The target was a bacterial VapC family toxin from a type II toxin-antitoxin system.

Target sequence: MIVYLDNSALNRPFDDQKQARIWLETLALSVILQLIETGAVEAVRSPAQDLENSENPFALRQQWVDKCLRLARRAVALDATVKTRALDCERQGLKPLDALHVASAERAGVTHFLTCDDRLQRRYSGTMIVLNPVDFVLLWSEENP

Starting binder sequence: MKKISKKDKKKLKKLIKLLKEFVKANGDEADLKTLESAEKLIDDGDNSELEKALKKIIKKRFGIVQ

The predicted pose of the binder on its target:
């Protein structure tokens, strides 16, 4: 399994933890980061994550995201193929940054795109399985008893 | 904290079980006790106690207290 975590997933620890969904997703992120660190899954990063992170006004959140991204063992470049695919994803209804994320992840051969953004999950059409971090952990655990 | 559905309790139990396995491998006994307390509270405790335990786990694993 090759995974890509978008910034909605990476920032979950800073969201209001009064909702069951939010702390379930936060705990799932903790499991996923451990799976990446141990090498059980491969993580990929891209400049799209850095671009979105640079717009975050909260220094502690930026530092957390940077720390998570350092666990990725491979990075994909923002080349012409990625840009062309991102424009196509944008035309299909994805927000510009979301389009850049999914196009970058596809280029890198990501199998599972992990996001907390339900609209991205509904609108995406392409080669990857797009799912919530909680659902990914449940899937992984069923495949790795 | 709002009422937790049966489906969400099942997911939470699975996530805590996986975290316990990682902590056992790494040998951090204080983390294991915290996870065991939260696991017990899912069915047996009130939601206020469970929320406190989950906040403790999240703070420990993500360092958000600082």
């Amino acid at each position: 399994m090759i995974v890509y975590l978008d910034n909605s997933a990476l920032n979950r620890p800073f969201d209001d933890q009064k909702q069951a969904r939010i702390w379930l997703e936060t705990l799932a992120l903790s499991v996923i980061l451990q799976l990446i660190e141990t090498g059980a899954v491969e993580a990929v990063r891209s400049p799209a994550q850095d671009l979105e992170n640079s717009e975050n006004p909260f220094a502690l959140r930026q530092q957390w995201v940077d720390k998570c991204l350092r666990l990725a063992r491979r990075a994909v470049a923002l080349d012409a193929t990625v840009k062309t695919r991102a424009l196509d994803c944008e035309r299909q209804g994805l927000k510009p940054l979301d389009a850049l994320h999914v196009a970058s992840a596809e280029r890198a051969g990501v199998t599972h795109f992990l996001t907390c953004d339900d609209r991205l999950q509904r609108r995406y059409s392409g080669t990857m399985i797009v799912l919530n971090p909680v659902d990914f952990v449940l899937l992984w655990s069923e495949e790795n008893p | 904290m709002k009422k937790i559905s049966k489906k969400d309790k099942k997911k939470l139990k699975k996530l805590i079980k996986l975290l316990k396995e990682f902590v056992k491998a790494n040998g951090d006994e204080a983390d294991l006790k915290t996870l065991e307390s939260a696991e017990k509270l899912i069915d047996d405790g009130d939601n206020s106690e469970l929320e406190k335990a989950l906040k403790k786990i999240i703070k420990k694993r993500f360092g958000i207290v600082q």

All structures and changes in binding described here were predicted, not measured.

## Variant 1

Our calculations indicated that mutating binder leucine 18 to glutamate and leucine 54 to proline strongly disfavored complex formation. Leu18, in helix 1, had rested against target Val31, and Leu54, in helix 3, against target Trp23. The variant could not be placed reliably on the target. A charge at a hydrophobic contact and a proline within a helix were both plausible causes. The starting design remained the parent.

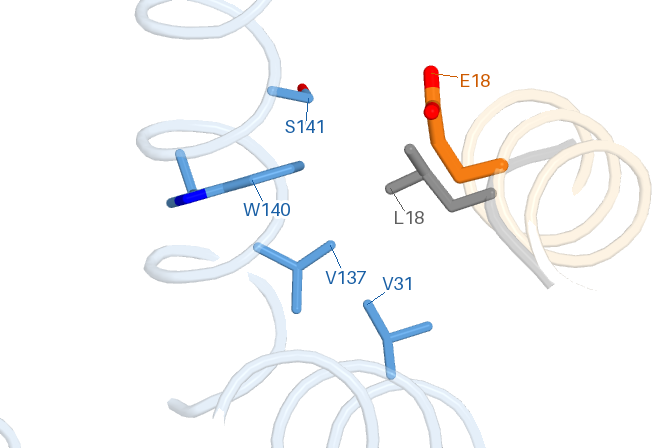
Leucine 18 to glutamate, overlaid on the parent's pose near target Val31, Val137, Trp140 and Ser141, with the old side chain gray, the new one orange and target residues blue. Throughout, dashed lines are the polar contacts of just the one model drawn; the description keeps to bonds found in a majority of the models.

## Variant 2

After mutation of methionine 1 to phenylalanine and lysine 11 to glutamate, the modelled interface was less stable. The N-terminal Phe1 kept the contact with target Trp23 and added Lys18 and Ala20. In helix 1, Glu11 still lay against target Val134 and Leu138 and formed a salt bridge with Arg21, but sat near the like-charged Asp135. That repulsion may have offset the gains, and neither mutation was kept.

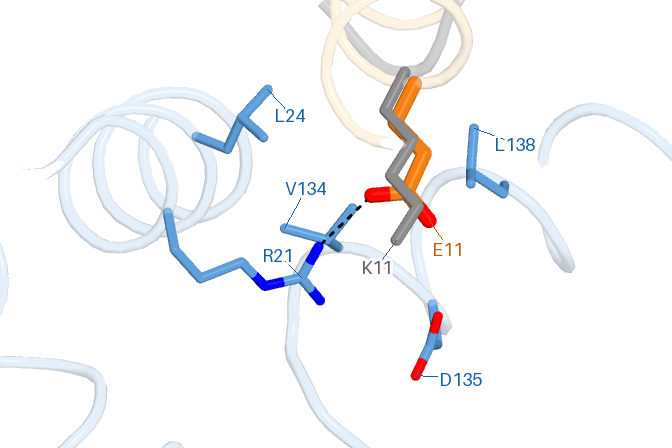
Lysine 11 to glutamate, with target Arg21, Val134, Asp135 and Leu138.

## Variant 3

Leucine 12 to isoleucine with glutamate 51 to glutamine gave a much worse predicted binder. Ile12, in helix 1, retained leucine's contacts with target Trp23 and Leu24. In helix 3, Glu51 had only grazed target Lys18, whereas Gln51 met Trp23 and hydrogen-bonded to the Gln17 backbone. Some helix 1 packing was lost elsewhere, but the contacts did not readily explain so large a decline. The parent was retained.

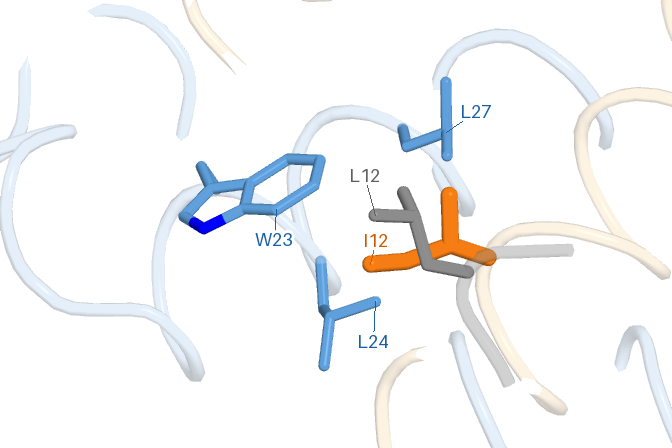
Leucine 12 to isoleucine, with target Trp23, Leu24 and Leu27.

## Variant 4

With leucine 15 changed to methionine and leucine 19 to tryptophan, the variant likely ranked far below the parent as a binder. Leu15 had contacted target Leu24, Leu27, Ala28 and Val137; Met15 gave up Leu24 and reached Val134 and Leu138. One helical turn along, Trp19 exchanged target Val31 for the polar Ser30. The large ring may have fitted poorly, although its effect was not isolated. Both mutations were dropped.

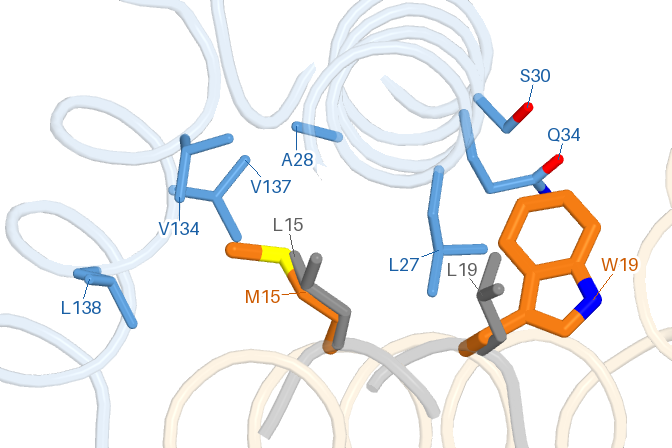
Leucine 15 to methionine and leucine 19 to tryptophan, with target Leu27, Ala28, Ser30, Val134, Val137 and Leu138.

## Variant 5

The calculations indicated that leucine 19 to threonine with glutamate 51 to tryptophan strongly disfavored binding. Thr19 only brushed target Leu27 and Val31, while Trp51 settled against target Trp23. Binder Phe22 also lost target Val31, and binder Phe62 lost target Pro13. A polar group beside the hydrophobic patch or added bulk at position 51 could have disturbed the fit. The parent was unchanged.

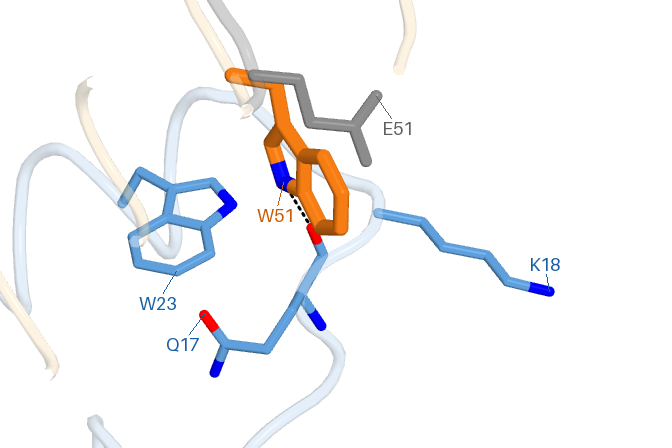
Glutamate 51 to tryptophan, with target Gln17, Lys18 and Trp23.

## Variant 6

Following mutation of leucine 19 to alanine and phenylalanine 22 to methionine, the interface was plausibly as stable as before. Ala19 lost target Val31 and scarcely reached Leu27. Met22, also in helix 1, preserved phenylalanine's contacts with target Val31, Gln34 and Leu35. This suggested that neither a large side chain at 19 nor a ring at 22 was essential. The pair was not adopted.

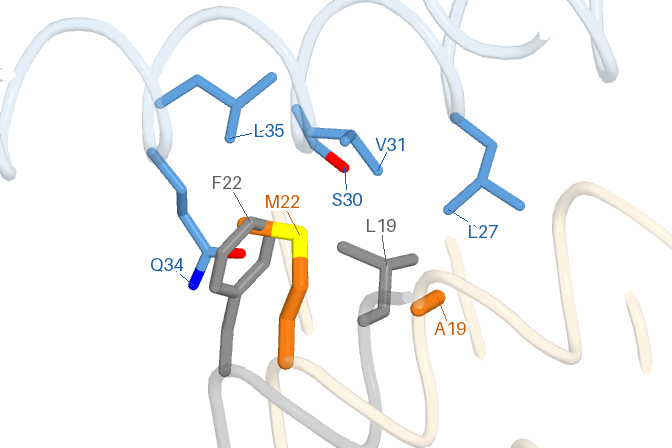
Phenylalanine 22 to methionine and leucine 19 to alanine, with target Leu27, Val31, Gln34 and Leu35.

## Variant 7

Isoleucine 4 to methionine with phenylalanine 62 to alanine produced a far worse predicted binder. Met4, in the N-terminal loop, stayed on target Trp23. Phe62, in the C-terminal loop, had nestled among target Pro13, Thr26, Leu29, Ser30 and Trp64, of which Ala62 reached only Trp64. Emptying this largely hydrophobic site was the likelier cause, and the variant was discarded.

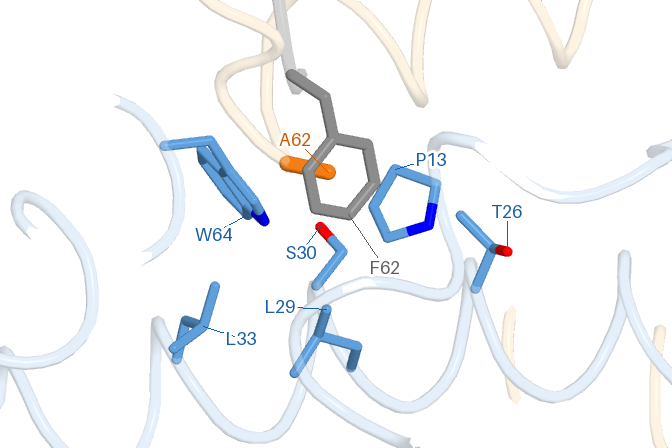
Phenylalanine 62 to alanine, with target Pro13, Thr26, Leu29, Ser30 and Trp64.

## Variant 8

With isoleucine 4 changed to phenylalanine and arginine 61 to serine, the variant was expected to bind about as well as the parent. Phe4 added target Ala20 to the existing Trp23 contact. Ser61, in helix 3, hydrogen-bonded to target Ser30 as arginine had, so the long, charged side chain appeared dispensable. The parent was kept.

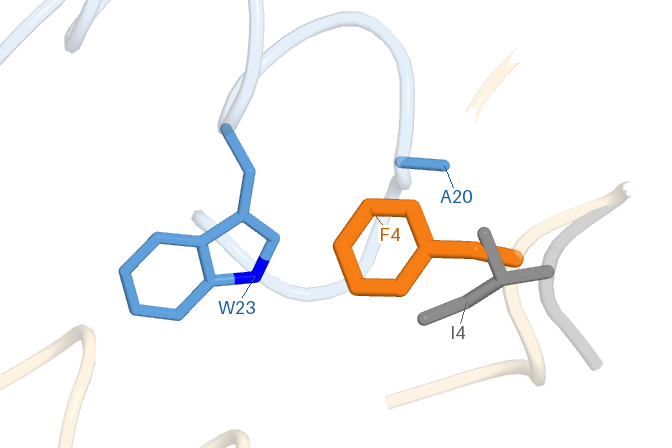
Isoleucine 4 to phenylalanine, with target Ala20 and Trp23.

## Variant 9

Our calculations indicated that aspartate 8 to valine with isoleucine 64 to methionine favored complex formation. Asp8, in helix 1, had held a charge against target Leu24; Val8 contacted both Leu24 and Ala20, a nonpolar surface that probably suited it better. In the C-terminal loop, Ile64 had touched target Pro13, whereas Met64 had no persistent partner. Binder Lys14 also gained a hydrogen bond to target Ser141. This variant became the parent.

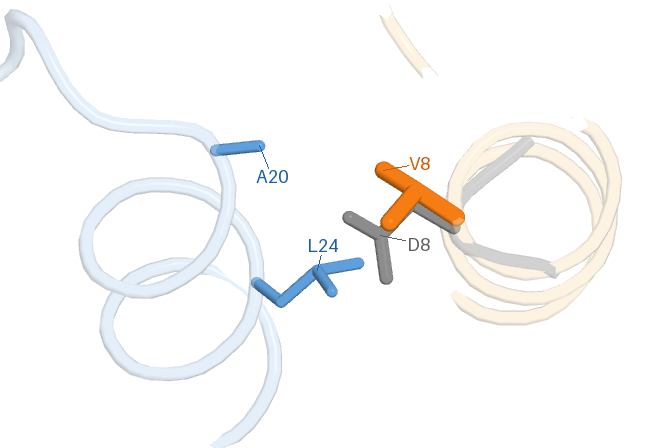
Aspartate 8 to valine, with target Ala20 and Leu24.

## Variant 10

After mutation of phenylalanine 22 to glutamine and glycine 63 to proline, the modelled interface was more stable. Gln22 lost target Leu35 but stayed against Val31 and Gln34 and added a hydrogen bond to the Val31 backbone. Position 63 made no lasting target contact in either form, although proline may have stiffened the loop beside binder Phe62. Binder Met64 now reached target Trp64. Both mutations were carried forward.

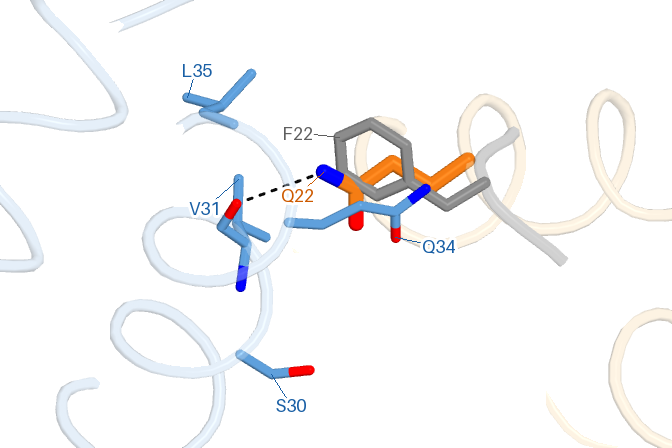
Phenylalanine 22 to glutamine, with target Val31, Gln34 and Leu35.

## Variant 11

Glutamine 22 back to phenylalanine with phenylalanine 62 to leucine gave a much worse predicted binder. Phe22 forfeited the backbone hydrogen bond while adding target Leu35 and Trp140. Leu62 kept target Pro13, Ser30 and Trp64 but no longer reached Thr26 or Leu29. As with alanine, incomplete filling of this site probably contributed, though the reversion may have shared the cost. Variant 10 remained the parent.

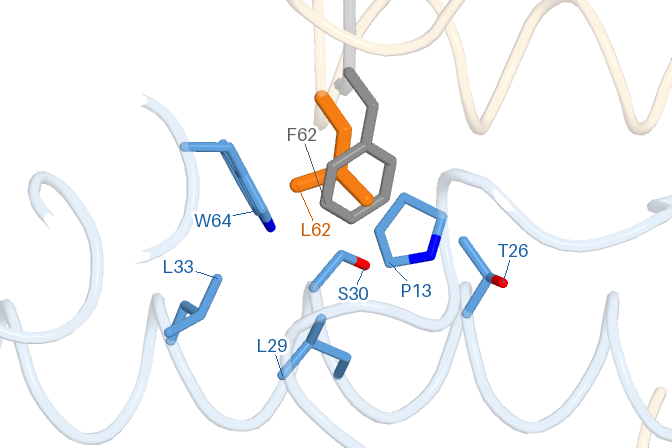
Phenylalanine 62 to leucine, with target Pro13, Thr26, Leu29, Ser30 and Trp64.

## Variant 12

With leucine 15 changed to valine and leucine 54 to tyrosine, the variant likely ranked alongside the parent as a binder. The shorter Val15 contacted target Leu27 in place of Leu24, Ala28 and Val137. Tyr54 kept target Trp23, added Leu27, and both touched and hydrogen-bonded to Gln17. A gain at one position may have balanced a loss at the other. Neither mutation was retained.

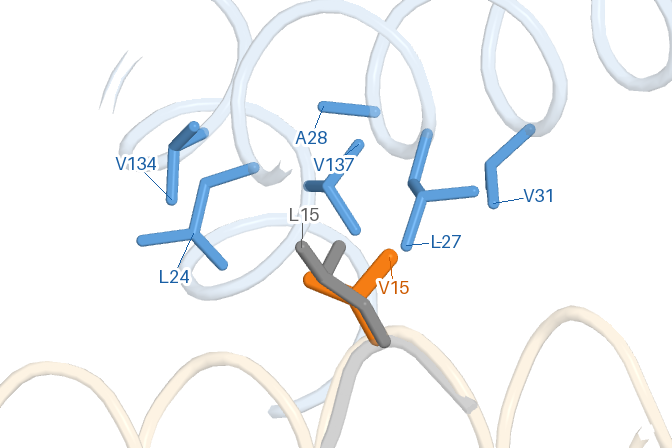
Leucine 15 to valine, with target Leu24, Leu27, Ala28 and Val137.

## Variant 13

The calculations indicated that valine 8 to tyrosine with methionine 64 to valine strongly disfavored complex formation. Tyr8 added target Arg21 to Ala20 and Leu24, while binder Lys11 lost target Leu24. Val64 kept target Phe14 but exchanged Trp64 for Leu60. Crowding by the tyrosine or the shorter reach of valine could have been responsible; the contacts did not settle which. The parent stood.

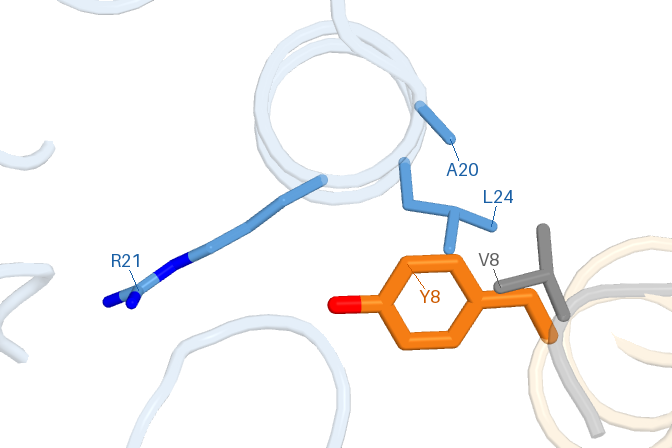
Valine 8 to tyrosine, with target Ala20, Arg21 and Leu24.

## Variant 14

Following mutation of leucine 15 to isoleucine and glutamate 51 to histidine, the interface was plausibly more stable. Ile15 lay against target Leu24 and Leu27, giving up Ala28 and Val137. His51 only grazed target Trp23, whereas glutamate had also brushed Lys18. Binder Ile58 gained target Leu27, and binder Val8 lost target Ala20 and Leu24. Closer packing around Leu27 may have helped, but the contacts did not clearly account for the gain. This variant became the parent.

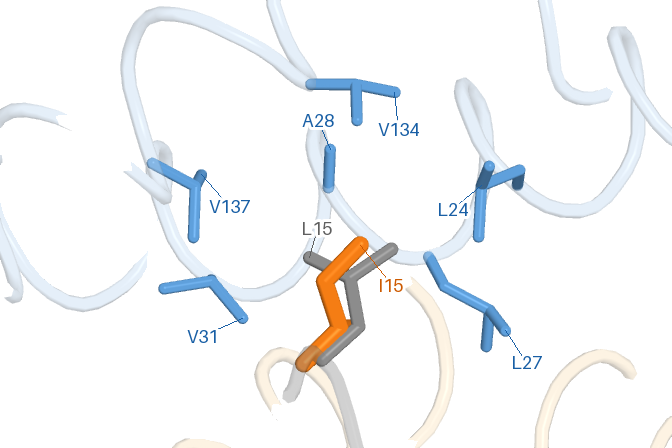
Leucine 15 to isoleucine, with target Leu24, Leu27, Ala28 and Val137.

## Variant 15

Lysine 55 to methionine with valine 65 to leucine brought essentially no change in predicted binding. Met55, in helix 3, touched target Gln17, where lysine had lacked a regular partner. Near the C-terminus, Leu65 rested on target Pro13 and Phe14 just as valine had. The added contact apparently mattered little, and the parent was kept.

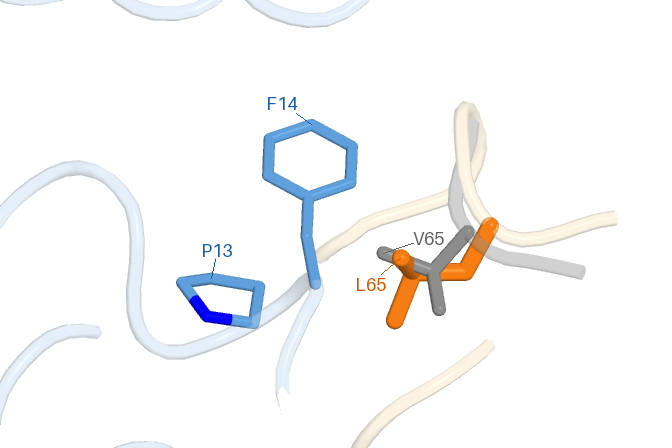
Valine 65 to leucine, with target Pro13 and Phe14.

## Variant 16

With leucine 19 changed to isoleucine and valine 65 to leucine, the variant likely bound on a par with the parent. Ile19 kept target Val31 and added Leu27, and Leu65 again met target Pro13 and Phe14. Both exchanges preserved aliphatic character, which probably explained the tolerance. Neither was adopted.

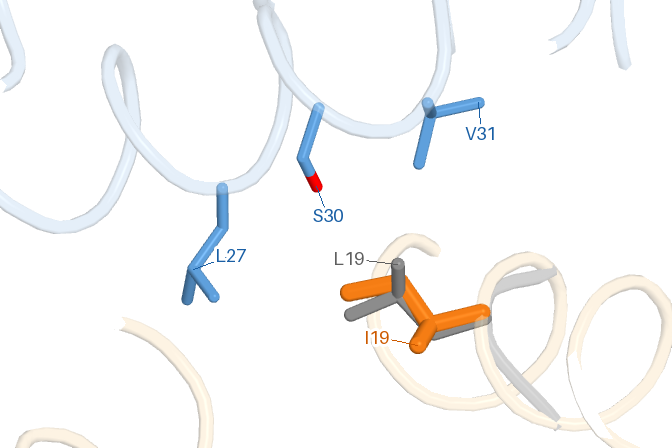
Leucine 19 to isoleucine, with target Leu27, Ser30 and Val31.

## Variant 17

Our calculations indicated that glutamate 21 to lysine with valine 65 to leucine was neutral toward complex formation. Glu21, in helix 1, had made no sustained target contact, and Lys21 only skimmed the target's terminal Pro145. Leu65 retained valine's partners. The charge reversal probably lay too far toward the periphery to matter, and the parent was unchanged.

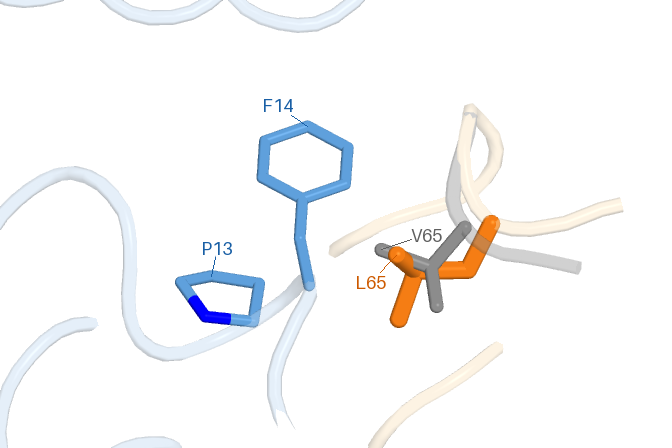
Valine 65 to leucine, with target Pro13 and Phe14.

## Final design and target preferences

Variant 14 was the best design and was predicted to bind far better than the starting sequence, with a confidently modelled interface. It carried Val8, Ile15, Gln22, His51, Pro63 and Met64.

Final binder sequence: MKKISKKVKKKLKKIIKLLKEQVKANGDEADLKTLESAEKLIDDGDNSELHKALKKIIKKRFPMVQ

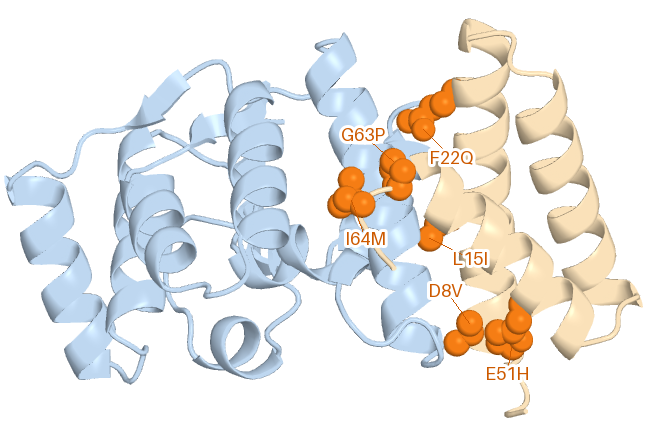
The final complex, with the target pale blue, the binder pale orange and side chains that differ from the start as orange spheres.

The predictions favored a mainly hydrophobic interface along the target helix bearing Trp23, Leu24, Leu27 and Val31. Binder Ile4, Val8, Leu12, Leu54 and Ile58 gathered around target Trp23, Ile15 covered target Leu24 and Leu27, and Leu18 and Leu19 met target Val31. Binder Lys11 and Lys14 lay against target Leu138. The clearest preference was for phenylalanine at binder position 62, among target Pro13, Thr26, Leu29, Ser30 and Trp64, since both variants with a smaller residue there fared much worse.

Because mutations were made in pairs, individual preferences remained inferences. The favored designs had a compact nonpolar residue at binder position 8, isoleucine at 15, glutamine at 22 to bond with the target Val31 backbone, and histidine at 51. In the loop, they had proline at 63, followed by methionine and valine against target Phe14. Binder positions 4, 21, 55, 61 and 65 tolerated at least one substitution.

Besides shrinking Phe62, the predictions argued against acidic residues at binder positions 11 and 18, proline within helix 3, tyrosine at 8, tryptophan or threonine at 19, and glutamine or tryptophan at 51. Even isoleucine at 12 and methionine at 15 appeared only in strongly disfavored variants, and new contacts alone did not reliably signal better predicted binding.